The target was the single-stranded DNA-binding protein from Phascolarctobacterium.

Target sequence: MNNIEVTGRLTKDPEIKYTATGVVVAKFRLAENIYNKKEGKKDAQFHNVVAFGKVAENIGNTLSKGRKIHVSGSVKHSNYLKDEERRTFTEIAVRTFEYCDSKPDTNTTPKPAA

Starting nanobody (VHH) binder sequence: QVQLVESGGGLVQAGGSLRLSCAASGSLFFAIGMGWYRQAPGKQRELVAVIRSYGGTKYADSVEGRSTISSDNAKNTVYLQLSSLKPEDTAVYYCNAIMQISPFSDDVEDYWGQGTQVTVSS

A model of the two together, with the target as the first chain:
């Protein structure tokens, strides 16, 4: 079983892309706050998150920068060689997500950060 | 990790048509390009047609106007329809997938099928 649960806030609006076969792809990053007992403060851990298909469409239609969500999914590690150098890439593939904050008020759109 | 298997090749008379299929046994969610190449005896492998995630489709001049590339994501399959076949279309046809390592990475890997023979008799 490969399962991960993460609660965090989107650092930017999701980026929407398409595969060569027309499947919707959504990608974004979640900032997870972690309490650092050594320094007595909050740190952030960042997760690269990807979704495909109908879940990705829903993400693109409903999520934006600063939204807090809970993601359930799987961890994918990609290990490969490029130019004779070993590289590793880690991401979360979304299975489902849930809102953890209030839905934004449609009458008062938040202004984008500059 | 995707495996590509071509089918639909065979012997056909000039002027005829074939539909080639490329079935993937893994996920194509990271595919940024899917296409068909061919290699005739004694020649280099050449592009026939490609679907790209951005920029649409592209055809080699030699098949433009008589070929159509398409996909069916529910079947995890890419098709090449060839019509008005000529003896010079005789070749082994290979399916190719260009796969990103991740949507967050510019790094790619190429995947190839084992090929399907198309023979066009005059």
């Amino acid at each position: 079983m490969n399962n991960i649960e993460v609660t965090g806030r989107l650092t930017k609006d999701p980026e929407i892309k398409y595969t060569a076969t027309g499947v919707v792809v959504a990608k974004f990053r979640l900032a997870e706050n972690i309490y650092n007992k050594k320094e007595g403060k909050k740190d952030a851990q960042f997760h690269n998150v990807v979704a495909f298909g109908k879940v990705a469409e829903n993400i693109g239609n409903t999520l934006s920068k600063g939204r807090k969500i809970h993601v359930s999914g799987s961890v994918k590690h990609s290990n490969y060689l490029k130019d004779e150098e070993r590289r590793t890439f880690t991401e979360i593939a979304v299975r489902t997500f849930e809102y953890c904050d209030s839905k934004p008020d449609t009458n008062t759109t938040p202004k984008p950060a500059a | 990790q995707v495996q590509l298997v071509e089918s639909g090749g065979g012997l056909v008379q000039a002027g005829g048509s074939l539909r080639l299929s490329c079935a993937a046994s893994g996920s194509l969610f990271f595919a940024i390009g899917m296409g068909w190449y061919r290699q005739a005896p004694g020649k280099q492998r050449e592009l026939v047609a490609v679907i790209r995630s951005y920029g649409g489709t592209k055809y080699a001049d030699s098949v433009e106007g008589r070929s159509t590339i398409s996909s069916d994501n529910a079947k995890n399959t890419v098709y090449l329809q060839l019509s008005s076949l000529k003896p010079e279309d005789t070749a082994v046809y290979y399916c190719n997938a260009i796969m990103q390592i991740s949507p967050f990475s510019d790094d790619v890997e190429d995947y190839w099928g084992q090929g399907t023979q198309v023979t066009v008799s005059s």

All structures and outcomes were computed predictions, not experimental measurements.

In round 1, the Phe29Pro+Arg52Ala form was predicted to perform far worse than the starting design, and it could not be placed reliably. In CDR1, Phe29 had rested on target Val23 and Phe52, whereas Arg52 in CDR2 had only grazed target Ala20. Proline may have cost hydrophobic contact or distorted the loop, but the two substitutions were not separated.

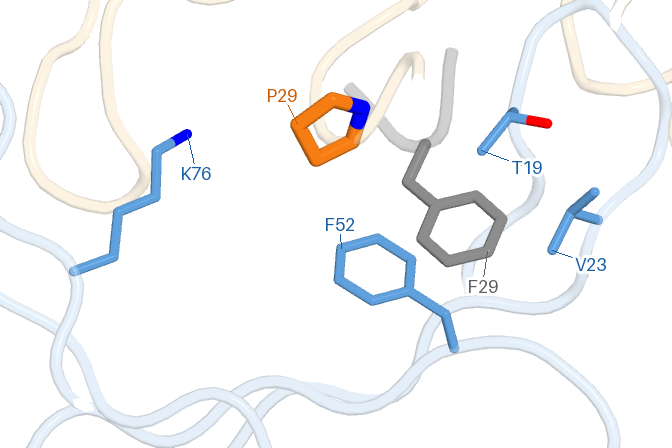
Phe29Pro is overlaid on the earlier pose near target Thr19, Val23, Phe52 and Lys76, with the old side chain gray, the new one orange and target residues blue. Here and below, any dashes link polar atoms that lie close in one sampled model; the description keeps to bonds found in a majority of the models.

In round 2, introducing Val108Thr improved predicted binding, and the variant became the best design so far. Neither residue at this CDR3 position touched the target steadily, so direct contact did not explain the gain. CDR1 rearranged, however: Leu28 met target Phe52, Phe29 lost its contacts, and Phe30 exchanged target Lys76 for Lys17 and Thr19.

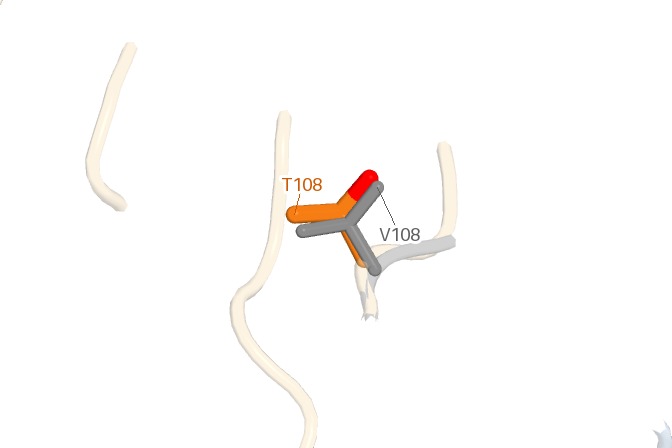
Val108Thr is shown with no target residue close enough to be drawn.

In round 3, the affinity of Pro103Lys+Phe104Ser was estimated to be far lower than that of the best design so far, and no dependable complex emerged. In CDR3, Pro103 had contacted target Val25, Lys27 and Val50, while Phe104 had lain across the strand residues Lys27, Phe28, Asn48, Val49, Val50 and Phe89. Polar replacements probably suited this largely nonpolar surface poorly.

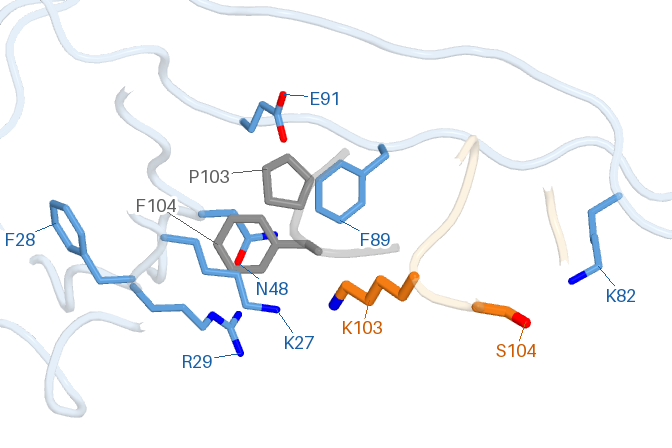
Pro103Lys+Phe104Ser is overlaid on the earlier pose near target Lys27, Phe28, Asn48 and Phe89.

In round 4, the binder carrying Phe30Gly+Lys58Asn+Ile98Asn+Pro103Ala was improved in modelled binding, and all four substitutions were kept. Ala103 retained the contact with target Val50 and a backbone hydrogen bond to Lys27, and added one to Glu91, plausibly because alanine has the amide hydrogen that proline lacks. Gly30 gave up most of the packing at its position, while binder Phe29 returned to target Val23 and Phe52. Binder Ser53 traded hydrogen bonds to the target backbone for contact with Thr19. Positions 58 (CDR2) and 98 (CDR3) made no lasting contact, and no single substitution could be credited.

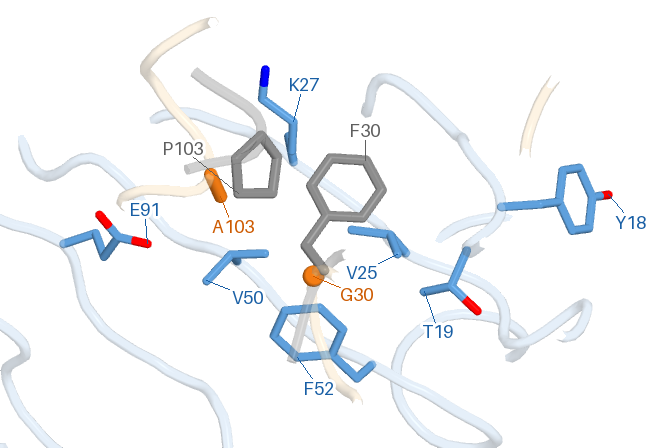
Pro103Ala and Phe30Gly are shown with target Thr19, Lys27, Val50, Phe52 and Glu91.

In round 5, swapping in Ile101Arg left a far weaker predicted binder with no well-defined pose. In CDR3, Ile101 had leaned on target Tyr80 and made backbone hydrogen bonds to Lys76 and Ser78. A long, positive side chain may have unsettled that arrangement, at least in this sequence background.

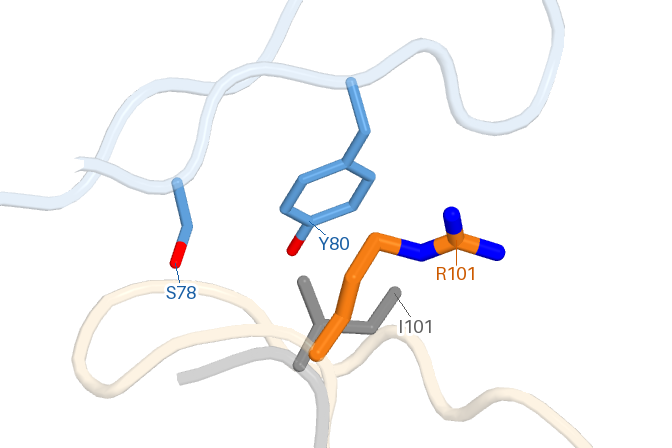
Ile101Arg is overlaid on the earlier pose beside target Ser78 and Tyr80.

In round 6, the computed affinity conferred by Arg52Tyr trailed that of the best design so far by a wide margin, and the binder's placement became uncertain. Arg52 had only brushed target Ala20, so its contacts did not explain the loss.

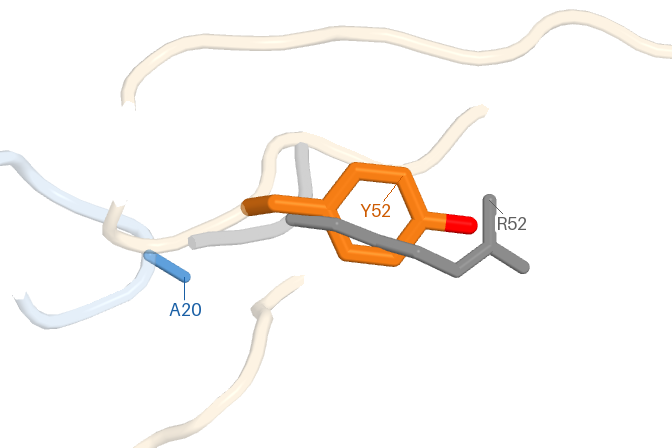
Arg52Tyr is overlaid on the earlier pose beside target Ala20.

In round 7, the Arg52Pro+Gly56Asn+Asn58Lys+Ile101Arg form was predicted to perform worse than the best design so far. Arg101 kept the contacts with target Ser78 and Tyr80 but lost the hydrogen bond to Lys76. Binder Phe104 parted from target Phe89, binder Met34 reached target Ala20, and the three CDR2 positions still made little or no contact. Arginine at 101 could thus be accommodated alongside these other changes, though the combination brought no benefit.

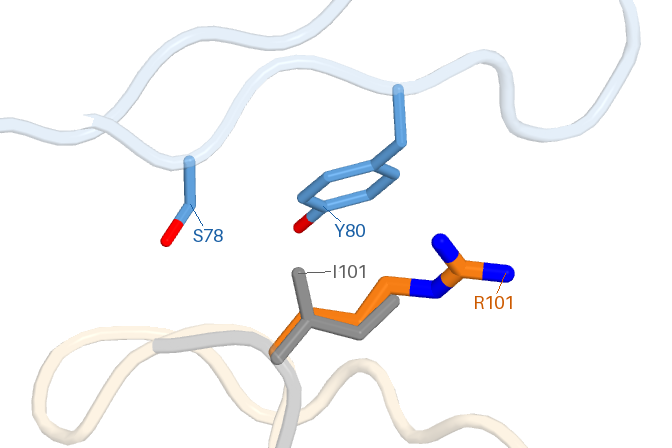
Ile101Arg is shown with target Ser78 and Tyr80.

In round 8, introducing Phe29Leu+Asp107Asn impaired predicted binding. Leu29 preserved the packing against target Val23 and Phe52. In CDR3, Asp107 had formed salt bridges with target Lys82 and Arg87 and a hydrogen bond to Tyr80, but neutral Asn107 merely lay against Tyr80. Hydrogen bonds from binder Ile101 to target Lys76 and from binder Ser105 to Tyr80 also disappeared. The missing charge seemed the likelier cause, although it was not isolated.

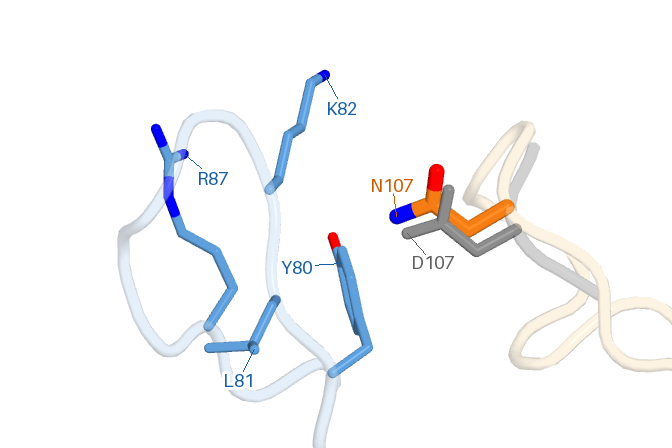
Asp107Asn is shown with target Tyr80, Lys82 and Arg87.

In round 9, the affinity of Phe29Asp+Ala31Pro+Ile32Leu+Phe104Tyr was estimated to be far lower than that of the best design so far, with no credible complex. Aspartate put a charge where binder Phe29 had met nonpolar residues, proline may have disturbed the backbone hydrogen bond between binder Ala31 and target Ala20, and tyrosine added a hydroxyl to a closely surrounded ring. Binder Ile32 had made only glancing contact. Any of the changes could have contributed.

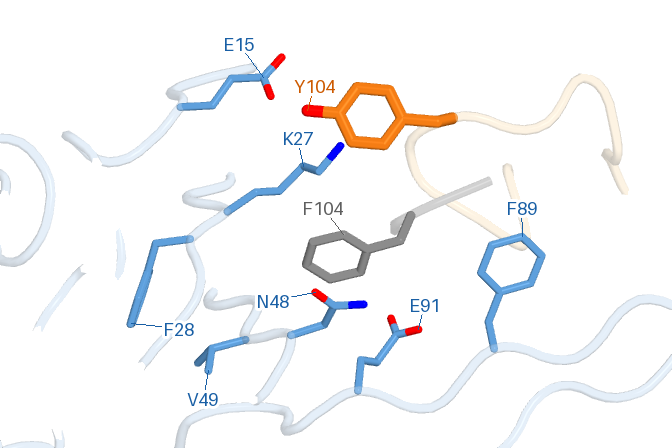
Phe104Tyr is overlaid on the earlier pose near target Lys27, Asn48, Val49, Phe89 and Glu91.

In round 10, the binder carrying Phe104Arg was severely impaired in modelled binding and found no settled position. The phenyl ring had nestled among target Lys27, Asn48, Val49, Phe89 and Glu91. A flexible, charged side chain presumably could not reproduce that packing.

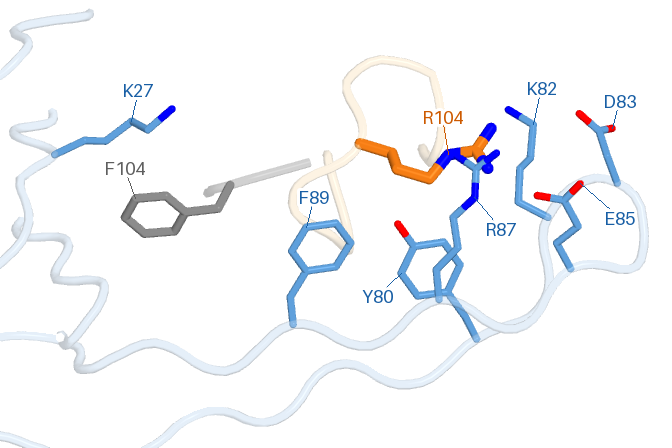
Phe104Arg is overlaid on the earlier pose near target Lys27, Tyr80, Arg87 and Phe89.

In round 11, swapping in Phe104Lys left a far weaker predicted binder, again without a reliable pose. Neither lysine's aliphatic stem nor possible pairing with target Glu91 appeared to compensate for the lost ring.

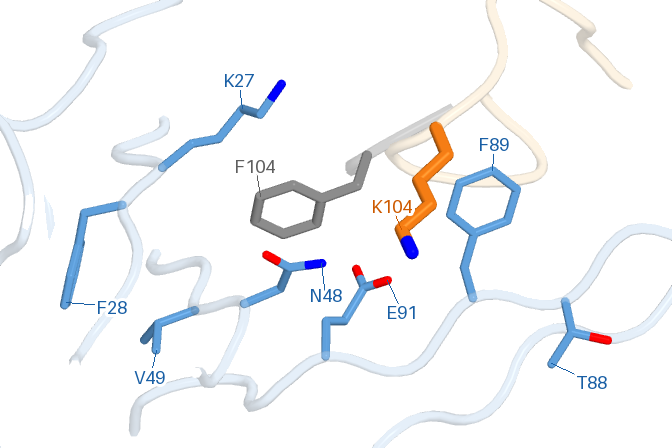
Phe104Lys is overlaid on the earlier pose near target Lys27, Asn48, Phe89 and Glu91.

In round 12, the computed affinity conferred by Asp107Val trailed that of the best design so far. Valine still touched target Tyr80 but could form neither the hydrogen bond to it nor the salt bridges with Lys82 and Arg87. Binder Phe104 and Ser105 also lost their respective contacts with target Phe89 and Tyr80, although binder Ala103 gained packing against target Lys27. This single substitution strengthened the case for a carboxylate at 107.

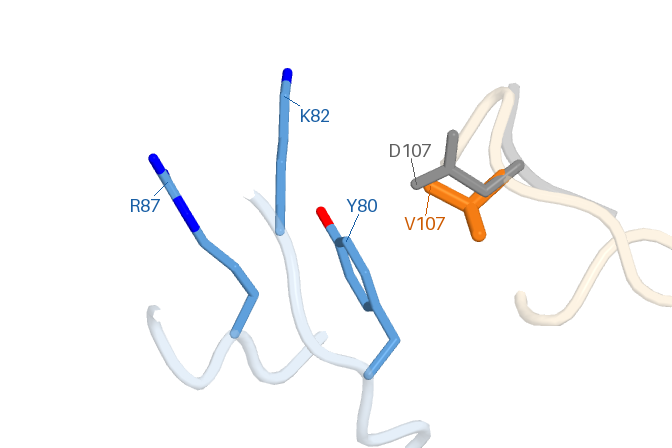
Asp107Val is shown with target Tyr80, Lys82 and Arg87.

In round 13, the Asp107Ser form was predicted to perform far worse than the best design so far, and its placement was unresolved. A small hydroxyl apparently could not replace the charge facing target Lys82 and Arg87. Serine may also have offered Tyr80 less surface than valine or asparagine had.

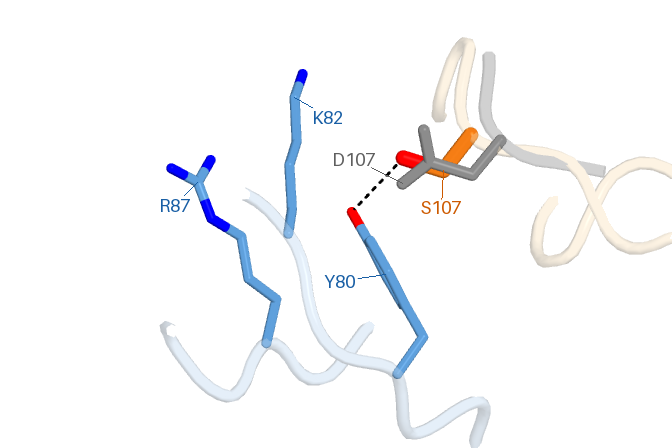
Asp107Ser is shown with target Tyr80, Lys82 and Arg87.

In round 14, introducing Ala31Thr+Ile32Leu+Ile101Phe+Asp107Asn greatly impaired predicted binding and gave no trustworthy complex. The changes affected both the CDR1 segment beside target Ala20 and the CDR3 residues against target Tyr80. Losing the salt bridges probably contributed, but Asn107 had allowed a defined pose in round 8, suggesting that the other substitutions added to the damage.

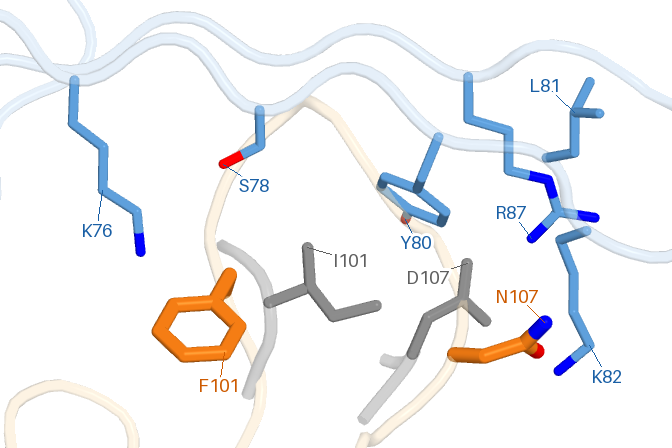
Ile101Phe and Asp107Asn are overlaid on the earlier pose near target Lys76, Ser78, Tyr80, Lys82 and Arg87.

In round 15, the affinity of Phe29Met+Ile51Leu was estimated to be far higher than that of the best design so far, and both substitutions were kept. Like their predecessors, Met29 lay against target Val23 and Phe52, and Leu51 in CDR2 against target Ala20. Binder framework residue Asn73 gained a hydrogen bond to target Thr21. The reshaped hydrophobic side chains may have seated this target loop more snugly, but their separate contributions remained unknown.

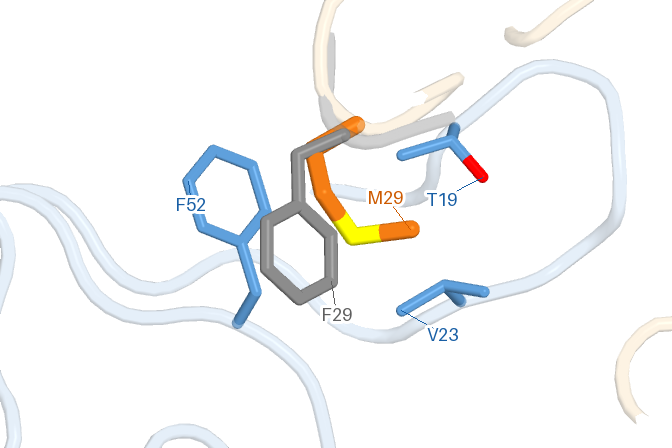
Phe29Met is shown with target Thr19, Val23 and Phe52.

In round 16, the computed affinity conferred by Phe104Leu fell far short of that of the best design so far, and no convincing pose remained. Hydrophobicity alone therefore seemed insufficient, and the site between target Lys27, Val49 and Phe89 probably favored a larger, flat ring.

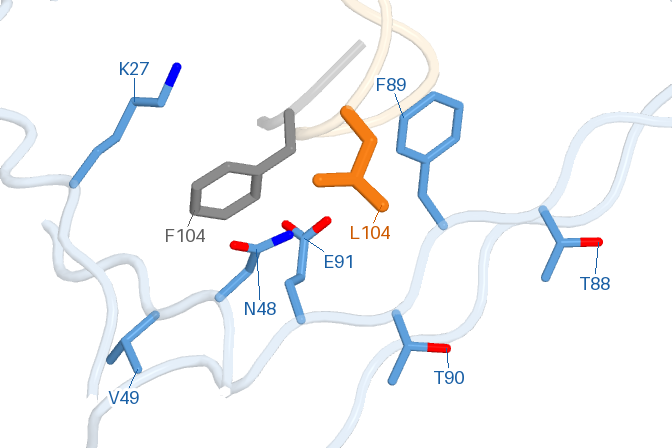
Phe104Leu is overlaid on the earlier pose near target Lys27, Asn48, Val49, Phe89 and Glu91.

The best design overall came from round 15 and carried Phe29Met+Phe30Gly+Ile51Leu+Lys58Asn+Ile98Asn+Pro103Ala+Val108Thr. It was predicted to bind far better than the starting design, with a confidently modelled interface.

Final sequence: QVQLVESGGGLVQAGGSLRLSCAASGSLMGAIGMGWYRQAPGKQRELVAVLRSYGGTNYADSVEGRSTISSDNAKNTVYLQLSSLKPEDTAVYYCNANMQISAFSDDTEDYWGQGTQVTVSS

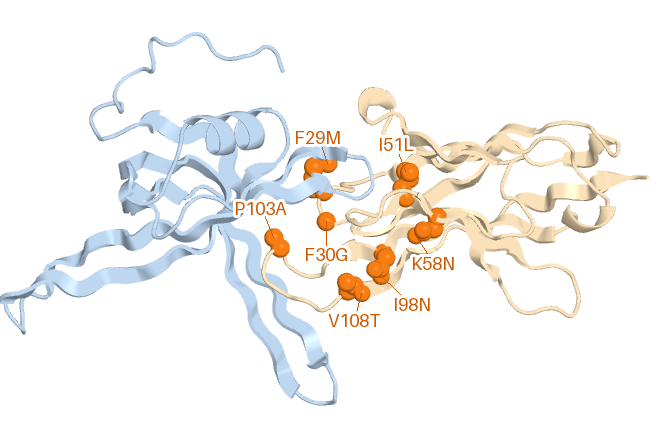
The final complex is shown with the target pale blue, the binder pale orange and side chains that differ from the start as orange spheres.

Overall, the predictions favored a binder whose CDR3 lay against the target's strands, with phenylalanine at 104 beside target Lys27, Val49 and Phe89, and aspartate at 107 facing target Tyr80, Lys82 and Arg87. Nonpolar Ile101 and small Ala103 supplied packing and backbone hydrogen bonds, while Ser102 and Ser105, which were never varied, hydrogen-bonded to target Glu91 and Tyr80, respectively. At a second patch, the favored design set hydrophobic Met29 against target Val23 and Phe52, and held the target's Thr19 to Thr21 segment with Leu51, the Ala31 backbone, Ser53, Ser71 and Asn73. The predictions argued against charged or aliphatic replacements for binder Phe104, removal of the charge at 107, arginine at 101 and tyrosine at 52. Proline at 29 or 31 and aspartate at 29 were also suspect, although they were tested only in combinations.